# Side-chain swaps in a minibinder against a HicB-like antitoxin

A leucine on one of the target's helices offers a greasy foothold to several side chains of the starting binder. Nearby lie a strand rich in alanine, a proline–glycine loop and scattered acidic residues. The target is the HicB-like antitoxin domain-containing protein from Rhodospirillales, and the binder is an 86-residue minibinder that meets it with its fourth and fifth helices.

Target sequence: MHCTYPAVIETDDEGGFSAYFPDLPGCAAAGETVEACYADAGPALALHLRGMIADGEPLPPATTLHAVTPDPDVRVAAVLLVSADVSGKRTRINVTMDSAVLAAIDAVTTNRSAFLADAAMEALKRRSSA

Starting binder sequence: MKERILELLKAGKLDEVEKALREFVKQGVSKEEIEEFLEYIMNAYKVDEELRKMAIKALYAIARNPERTVKELFGILKLIRRHYGR

Predicted starting complex, target first:
Amino acid sequence: MHCTYPAVIETDDEGGFSAYFPDLPGCAAAGETVEACYADAGPALALHLRGMIADGEPLPPATTLHAVTPDPDVRVAAVLLVSADVSGKRTRINVTMDSAVLAAIDAVTTNRSAFLADAAMEALKRRSSA
Amino acid sequence: MKERILELLKAGKLDEVEKALREFVKQGVSKEEIEEFLEYIMNAYKVDEELRKMAIKALYAIARNPERTVKELFGILKLIRRHYGR
Repeated sequence: MHCTYPAVIETDDEGGFSAYFPDLPGCAAAGETVEACYADAGPALALHLRGMIADGEPLPPATTLHAVTPDPDVRVAAVLLVSADVSGKRTRINVTMDSAVLAAIDAVTTNRSAFLADAAMEALKRRSSA
Repeated sequence: MKERILELLKAGKLDEVEKALREFVKQGVSKEEIEEFLEYIMNAYKVDEELRKMAIKALYAIARNPERTVKELFGILKLIRRHYGR
């Protein structure tokens, strides 16, 4: 599942940067540069959303980027969109595969199910961009 | 105060947790006291290093004003409970 939320990157008191998500209190990131803080925000978003999904909690609607109103008392470095891919509910399925293909999969992974799930996501991404 | 908040959080009484957090912040707590409180909660749930790091980063947002402090603290406690609580 692909999720996108706006984040606000602010300067902090220590000369670095921090990010928060208006829609997701408690989800935060940090970095010594804006770029580092942004890179930290994706994993932070994913971690936060995984907890909400695991608890069966509905995800809040994302505030549109232009509707985000930063605190006027802070120095805002950026207001931007952050995306994360998070797992939904897992459903067990049974599949039949060519035994040579399956052996090749087993040679490169110890987790057959994870490998197949990742490959399916990659294939879906290619199809949706067409 | 921290013990009461932990007990309420474990019981899932989230409205009471938020109210108790408002009381805690209203006392005029320092950033160090907030960090100590968070460490107490995280230790009680045996939170792993990844979530601990994110919770500490949220402290940078907490020091700005009381209303934001309550919102972010409540968000962090719910996050911990979602990942580790019952």

All structures and outcomes here are computed, with no binding measurements behind them. Each trial makes one or two swaps in the best design so far and is compared with that design.

## Trial 1: M54I and G75H

Binder M54, on helix 4, lies against target A44 and the leucine, L47. Binder G75, on helix 5, only grazes target P25 and G26. With isoleucine and histidine in their places, predicted affinity is much lower, and the starting design stays.

The variant has no reliable modelled pose, so its contacts are unknown. A histidine may find too little room where glycine faces the target loop, but this trial cannot separate the two swaps.

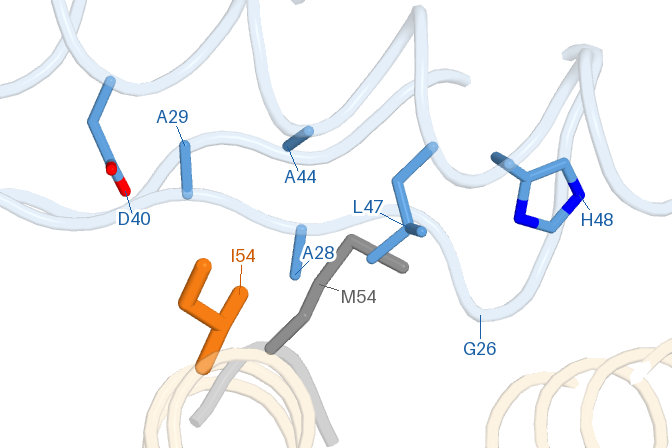
M54I, with the variant laid onto the earlier design's pose, showing the old side chain in gray, the new one in orange and target residues including A28, A44 and L47 in blue. Each close-up shows one of several predicted models, with close polar atoms joined by dashes; the text counts only contacts that most of the models share.

## Trial 2: L79F

Binder L79, on helix 5, rests against target H48. Exchanging it for phenylalanine is predicted to be deleterious, and the leucine is kept.

The model cannot place this variant with confidence. Both side chains are hydrophobic, so the likely difficulty is shape, since a flat, rigid ring needs more room than leucine.

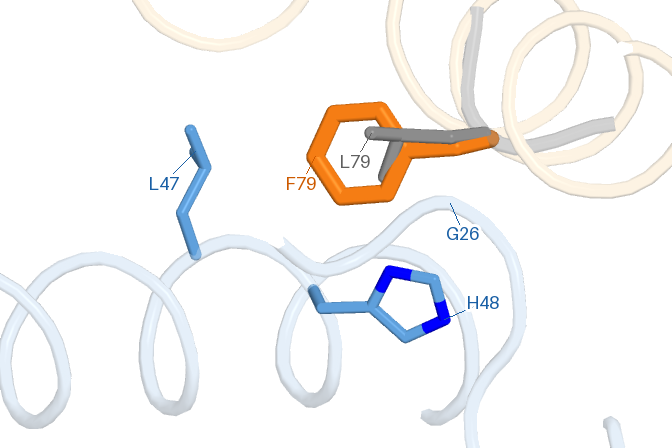
L79F, laid onto the earlier design's pose, with target G26, L47 and H48.

## Trial 3: M54F and Y60F

This trial puts phenylalanine at two positions on binder helix 4: M54, which contacts target A44 and L47, and Y60, which brushes target S18 and A30. Predicted affinity is lower, so neither swap is retained.

No dependable pose emerges. Y60F removes only a hydroxyl at a marginal contact, whereas M54F replaces a flexible chain with a ring inside the interface. The latter is the more plausible cause, although it is not tested alone.

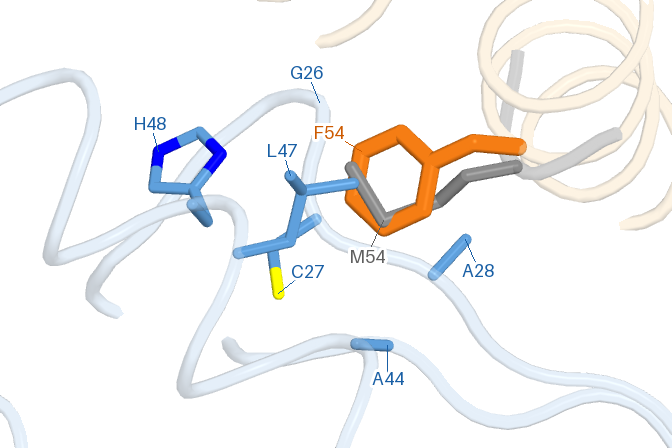
M54F beside target A28, A44, L47 and H48.

## Trial 4: E72Y and R82K

Binder E72 lies against target P25 and hydrogen-bonds to the backbone of G26. Binder R82 stretches over target G51, M52 and D55 and forms a salt bridge with E57. Swapping them for tyrosine and lysine is predicted to be very harmful, and both are discarded.

The binder's placement becomes uncertain. Tyrosine may be unable to reproduce the backbone hydrogen bond, and lysine keeps the charge of arginine but lacks its broad, flat end. Either change could account for the loss.

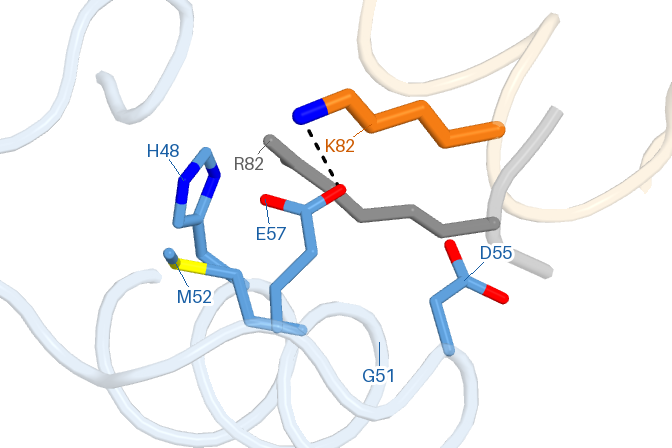
R82K near target G51, M52, D55 and E57.

## Trial 5: L51F

Binder L51, on helix 4, touches target L47. With phenylalanine here, predicted affinity is lower, and the starting design stands.

There is no trustworthy pose to inspect. The result suggests that an aromatic ring fits this spot less well than an aliphatic chain, despite offering more hydrophobic surface.

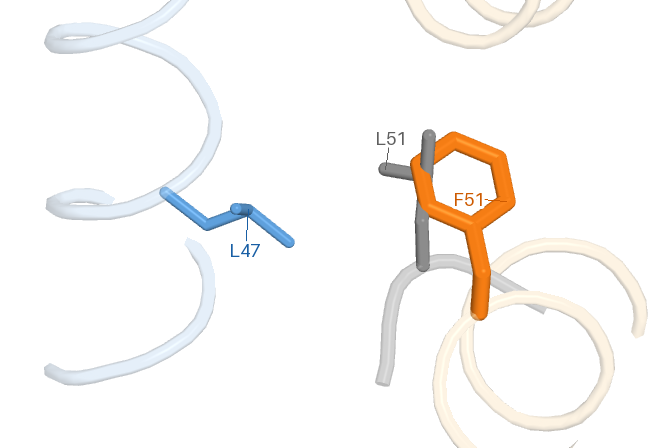
L51F next to target L47.

## Trial 6: A58K

Binder A58, on helix 4, makes only slight contact with target G26 and A28. A swap to lysine is predicted to be harmful and is not carried forward.

The modelled complex is again uncertain. Glycine and alanine offer no counter-charge, so a lysine enclosed against them would probably lose its surrounding water and gain little in return.

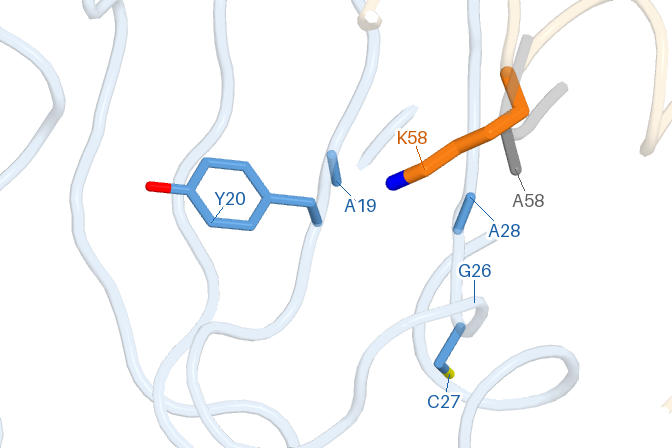
A58K with target Y20, G26, C27 and A28.

## Trial 7: L79Y

Binder L79, the neighbour of target H48, now becomes tyrosine. Predicted affinity is far lower, and leucine remains.

No convincing pose is found. Both aromatic replacements fare poorly here, which points to limited room. Tyrosine's larger penalty may come from a hydroxyl that adds length and needs a hydrogen-bond partner.

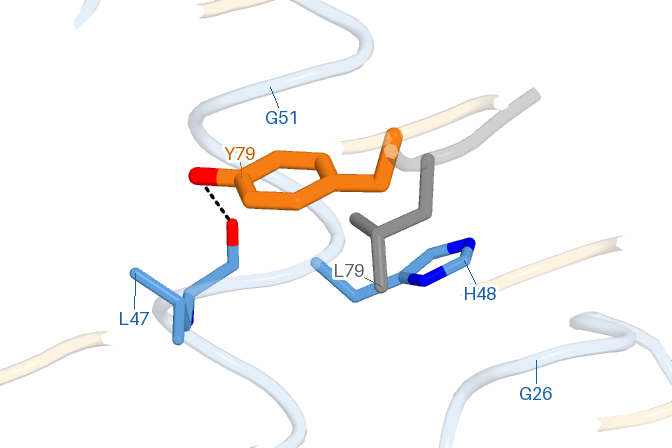
L79Y among target G26, L47, H48 and G51.

## Trial 8: Y60F and R64Y

Binder Y60, which skims target S18 and A30, becomes phenylalanine, and binder R64 becomes tyrosine. The arginine forms a salt bridge with target E10, hydrogen-bonds to the backbone of T11 and touches V74. The pair is predicted to be neutral, and the best design so far is unchanged.

F60 has no consistent contact with the target, and Y64 only just reaches target D13. Losing the arginine's polar contacts at no evident cost suggests that this edge of the interface is tolerant. It also strengthens the suspicion that M54F causes the loss in trial 3.

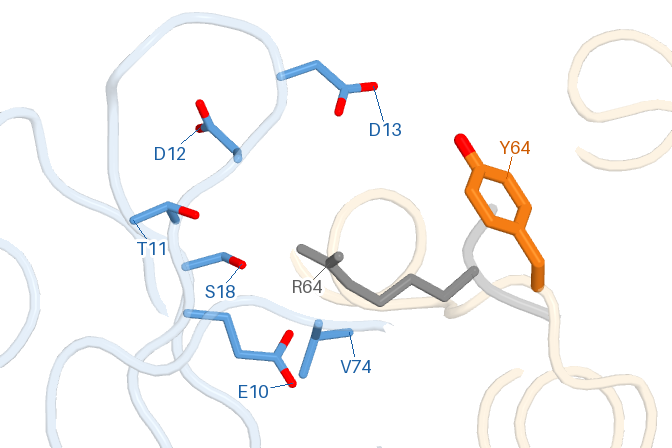
R64Y near target E10, T11, D12, D13 and V74.

## Trial 9: L51Y and R82Y

Tyrosine replaces both binder L51, which meets target L47, and binder R82, which covers target G51, M52 and D55 and pairs with E57. Together the swaps are predicted to be deleterious, and both are dropped.

The variant lacks a credible pose. Since a ring at binder position 51 is already unfavorable in trial 5, L51Y could be responsible, and little can be concluded about R82Y.

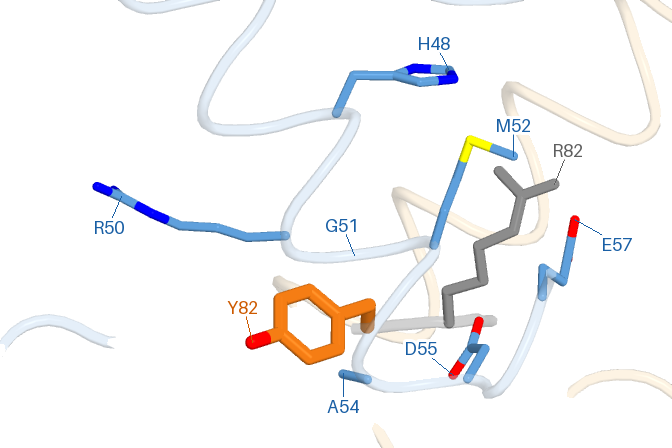
R82Y with target G51, M52, D55 and E57.

## Trial 10: L51M and R82F

The same binder positions change again: L51, beside target L47, to methionine, and R82, on the target surface from G51 to E57, to phenylalanine. Predicted affinity is lower, leaving the starting design in place.

The model does not settle on a binding arrangement. Methionine is a mild substitute for leucine, while phenylalanine gives up all of arginine's polar chemistry next to acidic residues. That makes R82F the likelier cause, though the pairing leaves it unproven.

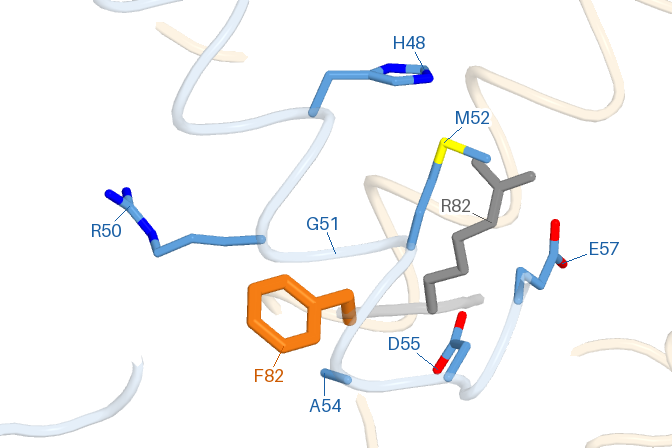
R82F facing target G51, M52, D55 and E57.

## Trial 11: A58K and E72Q

Binder A58, just within reach of target G26 and A28, becomes lysine. Binder E72, which contacts target P25 and the G26 backbone, becomes glutamine. The combination is predicted to be harmful and is set aside.

Its pose is too uncertain to interpret. A58K alone gives a similar result, so the glutamine evidently does not rescue it, and its own effect remains unknown.

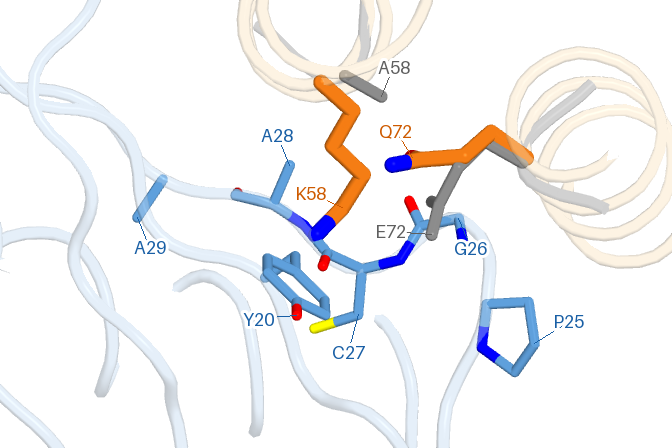
E72Q and A58K, laid onto the earlier design's pose, with target Y20, P25, G26 and A28.

## Trial 12: A61V and R82W

Binder A61, on helix 4, has no lasting contact with the target and becomes valine. Binder R82, with its salt bridge to target E57 and its contacts with G51, M52 and D55, becomes tryptophan. Predicted affinity is much higher, and this variant becomes the best design so far.

V61 reaches target Y20, and W82 lies across target G51, M52, D55 and E57 without the salt bridge. Binder M54 also gains contact with target A28. Valine probably fills a small gap. Tryptophan can spread its broad ring over the flat spot left by glycine and, unlike phenylalanine, still donate a hydrogen bond. The gain belongs to the pair, as neither swap is tried alone.

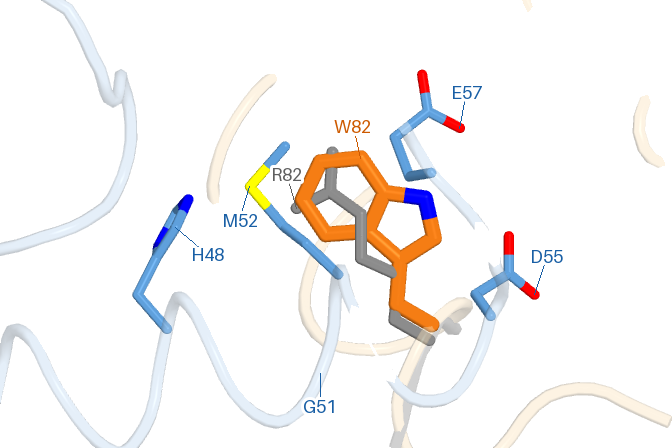
R82W with target H48, G51, M52, D55 and E57.

## Trial 13: L51M and A58L

In the design carrying V61 and W82, binder L51, which touches target L47, becomes methionine. Binder A58, which grazes target G26 and A28, becomes leucine. The pair is predicted to be beneficial, and both swaps are carried forward.

M51 keeps the contact with target L47, while L58 now sits firmly against target G26 and A28. The added contact suggests that leucine drives the gain, though it is not isolated. If so, the trouble with lysine at this position is more likely its charge than its bulk.

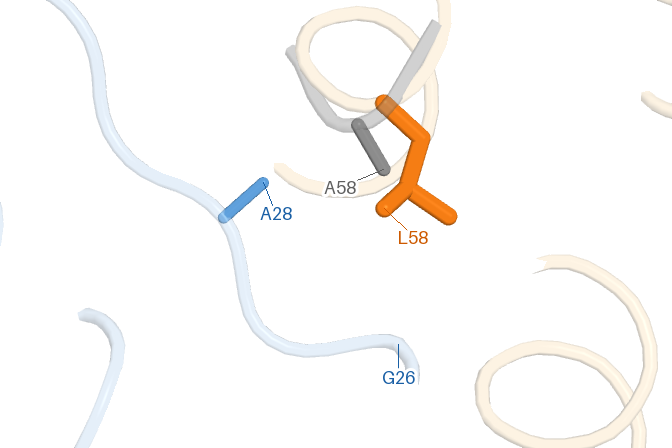
A58L beside target G26 and A28.

## Trial 14: L79F

Phenylalanine is tried again at binder L79, which still contacts target H48 but now has W82 one helical turn away. The swap is predicted to be strongly deleterious, and the trial 13 design is retained.

This time the pose can be read. F79 touches target H48, G51 and M52, while binder W82 loses its contacts with G51 and M52 and its hydrogen bond to target D55. The two rings appear to compete for one surface. New contacts elsewhere, from binder K57 to target A28, Y60 to A30 and H83 to D55, do not make up the difference.

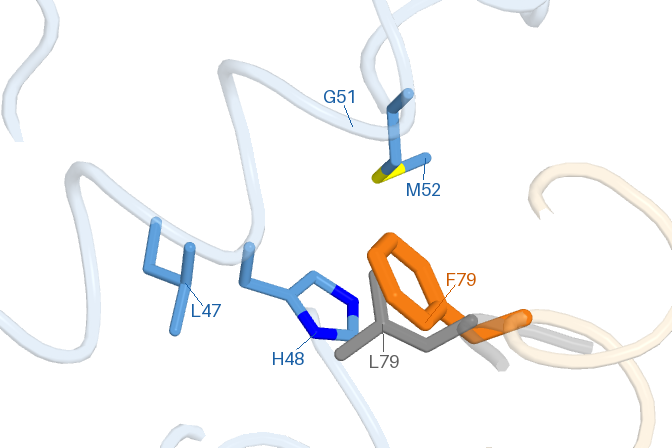
L79F with target L47, H48, G51 and M52.

## Trial 15: K71E

Binder K71, on helix 5, leans against target P25. When glutamate reverses its charge, predicted affinity is higher, and the variant becomes the best design so far.

E71 touches the same proline, and the differences lie elsewhere. Binder K57 gains target A28, and binder R64 gains target T11 and a salt bridge with D12. Meanwhile binder M51 leaves target L47, and binder R68 loses its salt bridge with target E10. The binder may settle slightly differently, but these contacts do not clearly explain the gain.

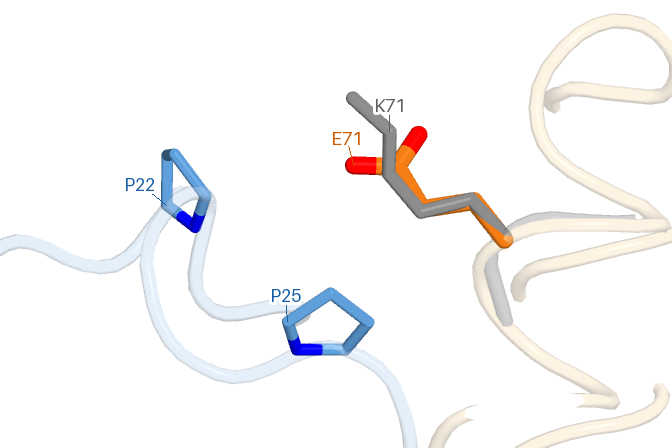
K71E near target P22 and P25.

## Trial 16: M54I

Binder M54 now contacts target C27, A28, A44 and L47. Isoleucine in its place is predicted to be harmless but no improvement, so methionine stays.

The shorter, branched I54 retains only the contact with target L47, suggesting that methionine's extra reach is dispensable in this design. That casts suspicion on G75H in trial 1, although the surrounding binder sequence has since changed.

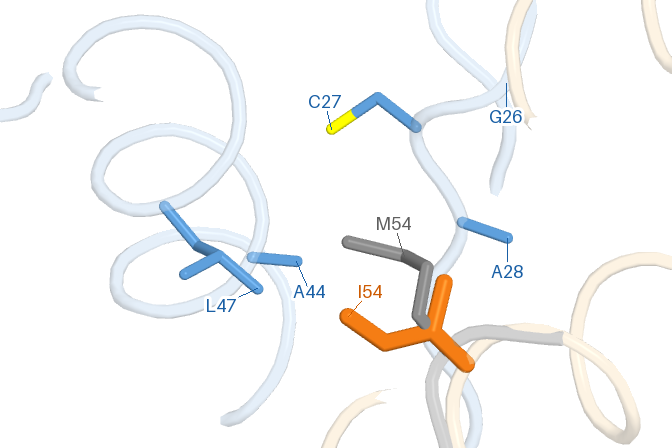
M54I with target C27, A28, A44 and L47.

## The final design

The best design overall comes from trial 15 and carries L51M, A58L, A61V, K71E and R82W. Its predicted affinity is much higher than that of the starting design, and its interface is modelled with confidence.

Final binder sequence: MKERILELLKAGKLDEVEKALREFVKQGVSKEEIEEFLEYIMNAYKVDEEMRKMAIKLLYVIARNPERTVEELFGILKLIRWHYGR

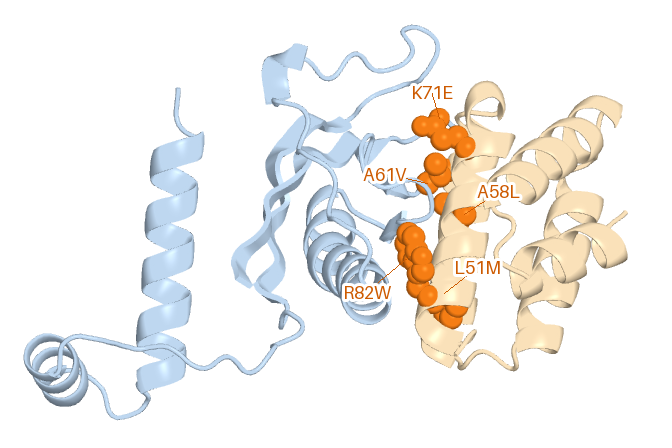
The whole final complex, with the target in pale blue, the binder in pale orange and the side chains that differ from the start as orange spheres.

## What this target wants from a binder

The predictions favor aliphatic side chains along binder helix 4: methionine or isoleucine at 54 against target L47, leucine at 58 over target G26 and A28, and valine at 61 against target Y20. On helix 5 they favor leucine at 79 beside target H48, leaving room for tryptophan at 82 to cover target G51 and M52 and hydrogen-bond to D55. The support for L58, V61 and W82 comes from paired swaps.

Polar contacts surround this core. Binder K57 pairs with target D40, while binder E72 and H83 hydrogen-bond to target backbone at G26 and at L47 and G51, respectively. None is tested alone, so keeping them is the cautious choice. Glutamate is preferred to lysine at binder position 71, and positions 60 and 64 appear tolerant.

The predictions argue against aromatic rings at binder positions 51 and 79 and against lysine at 58. Less certainly, they also disfavor phenylalanine at 54 and histidine at 75.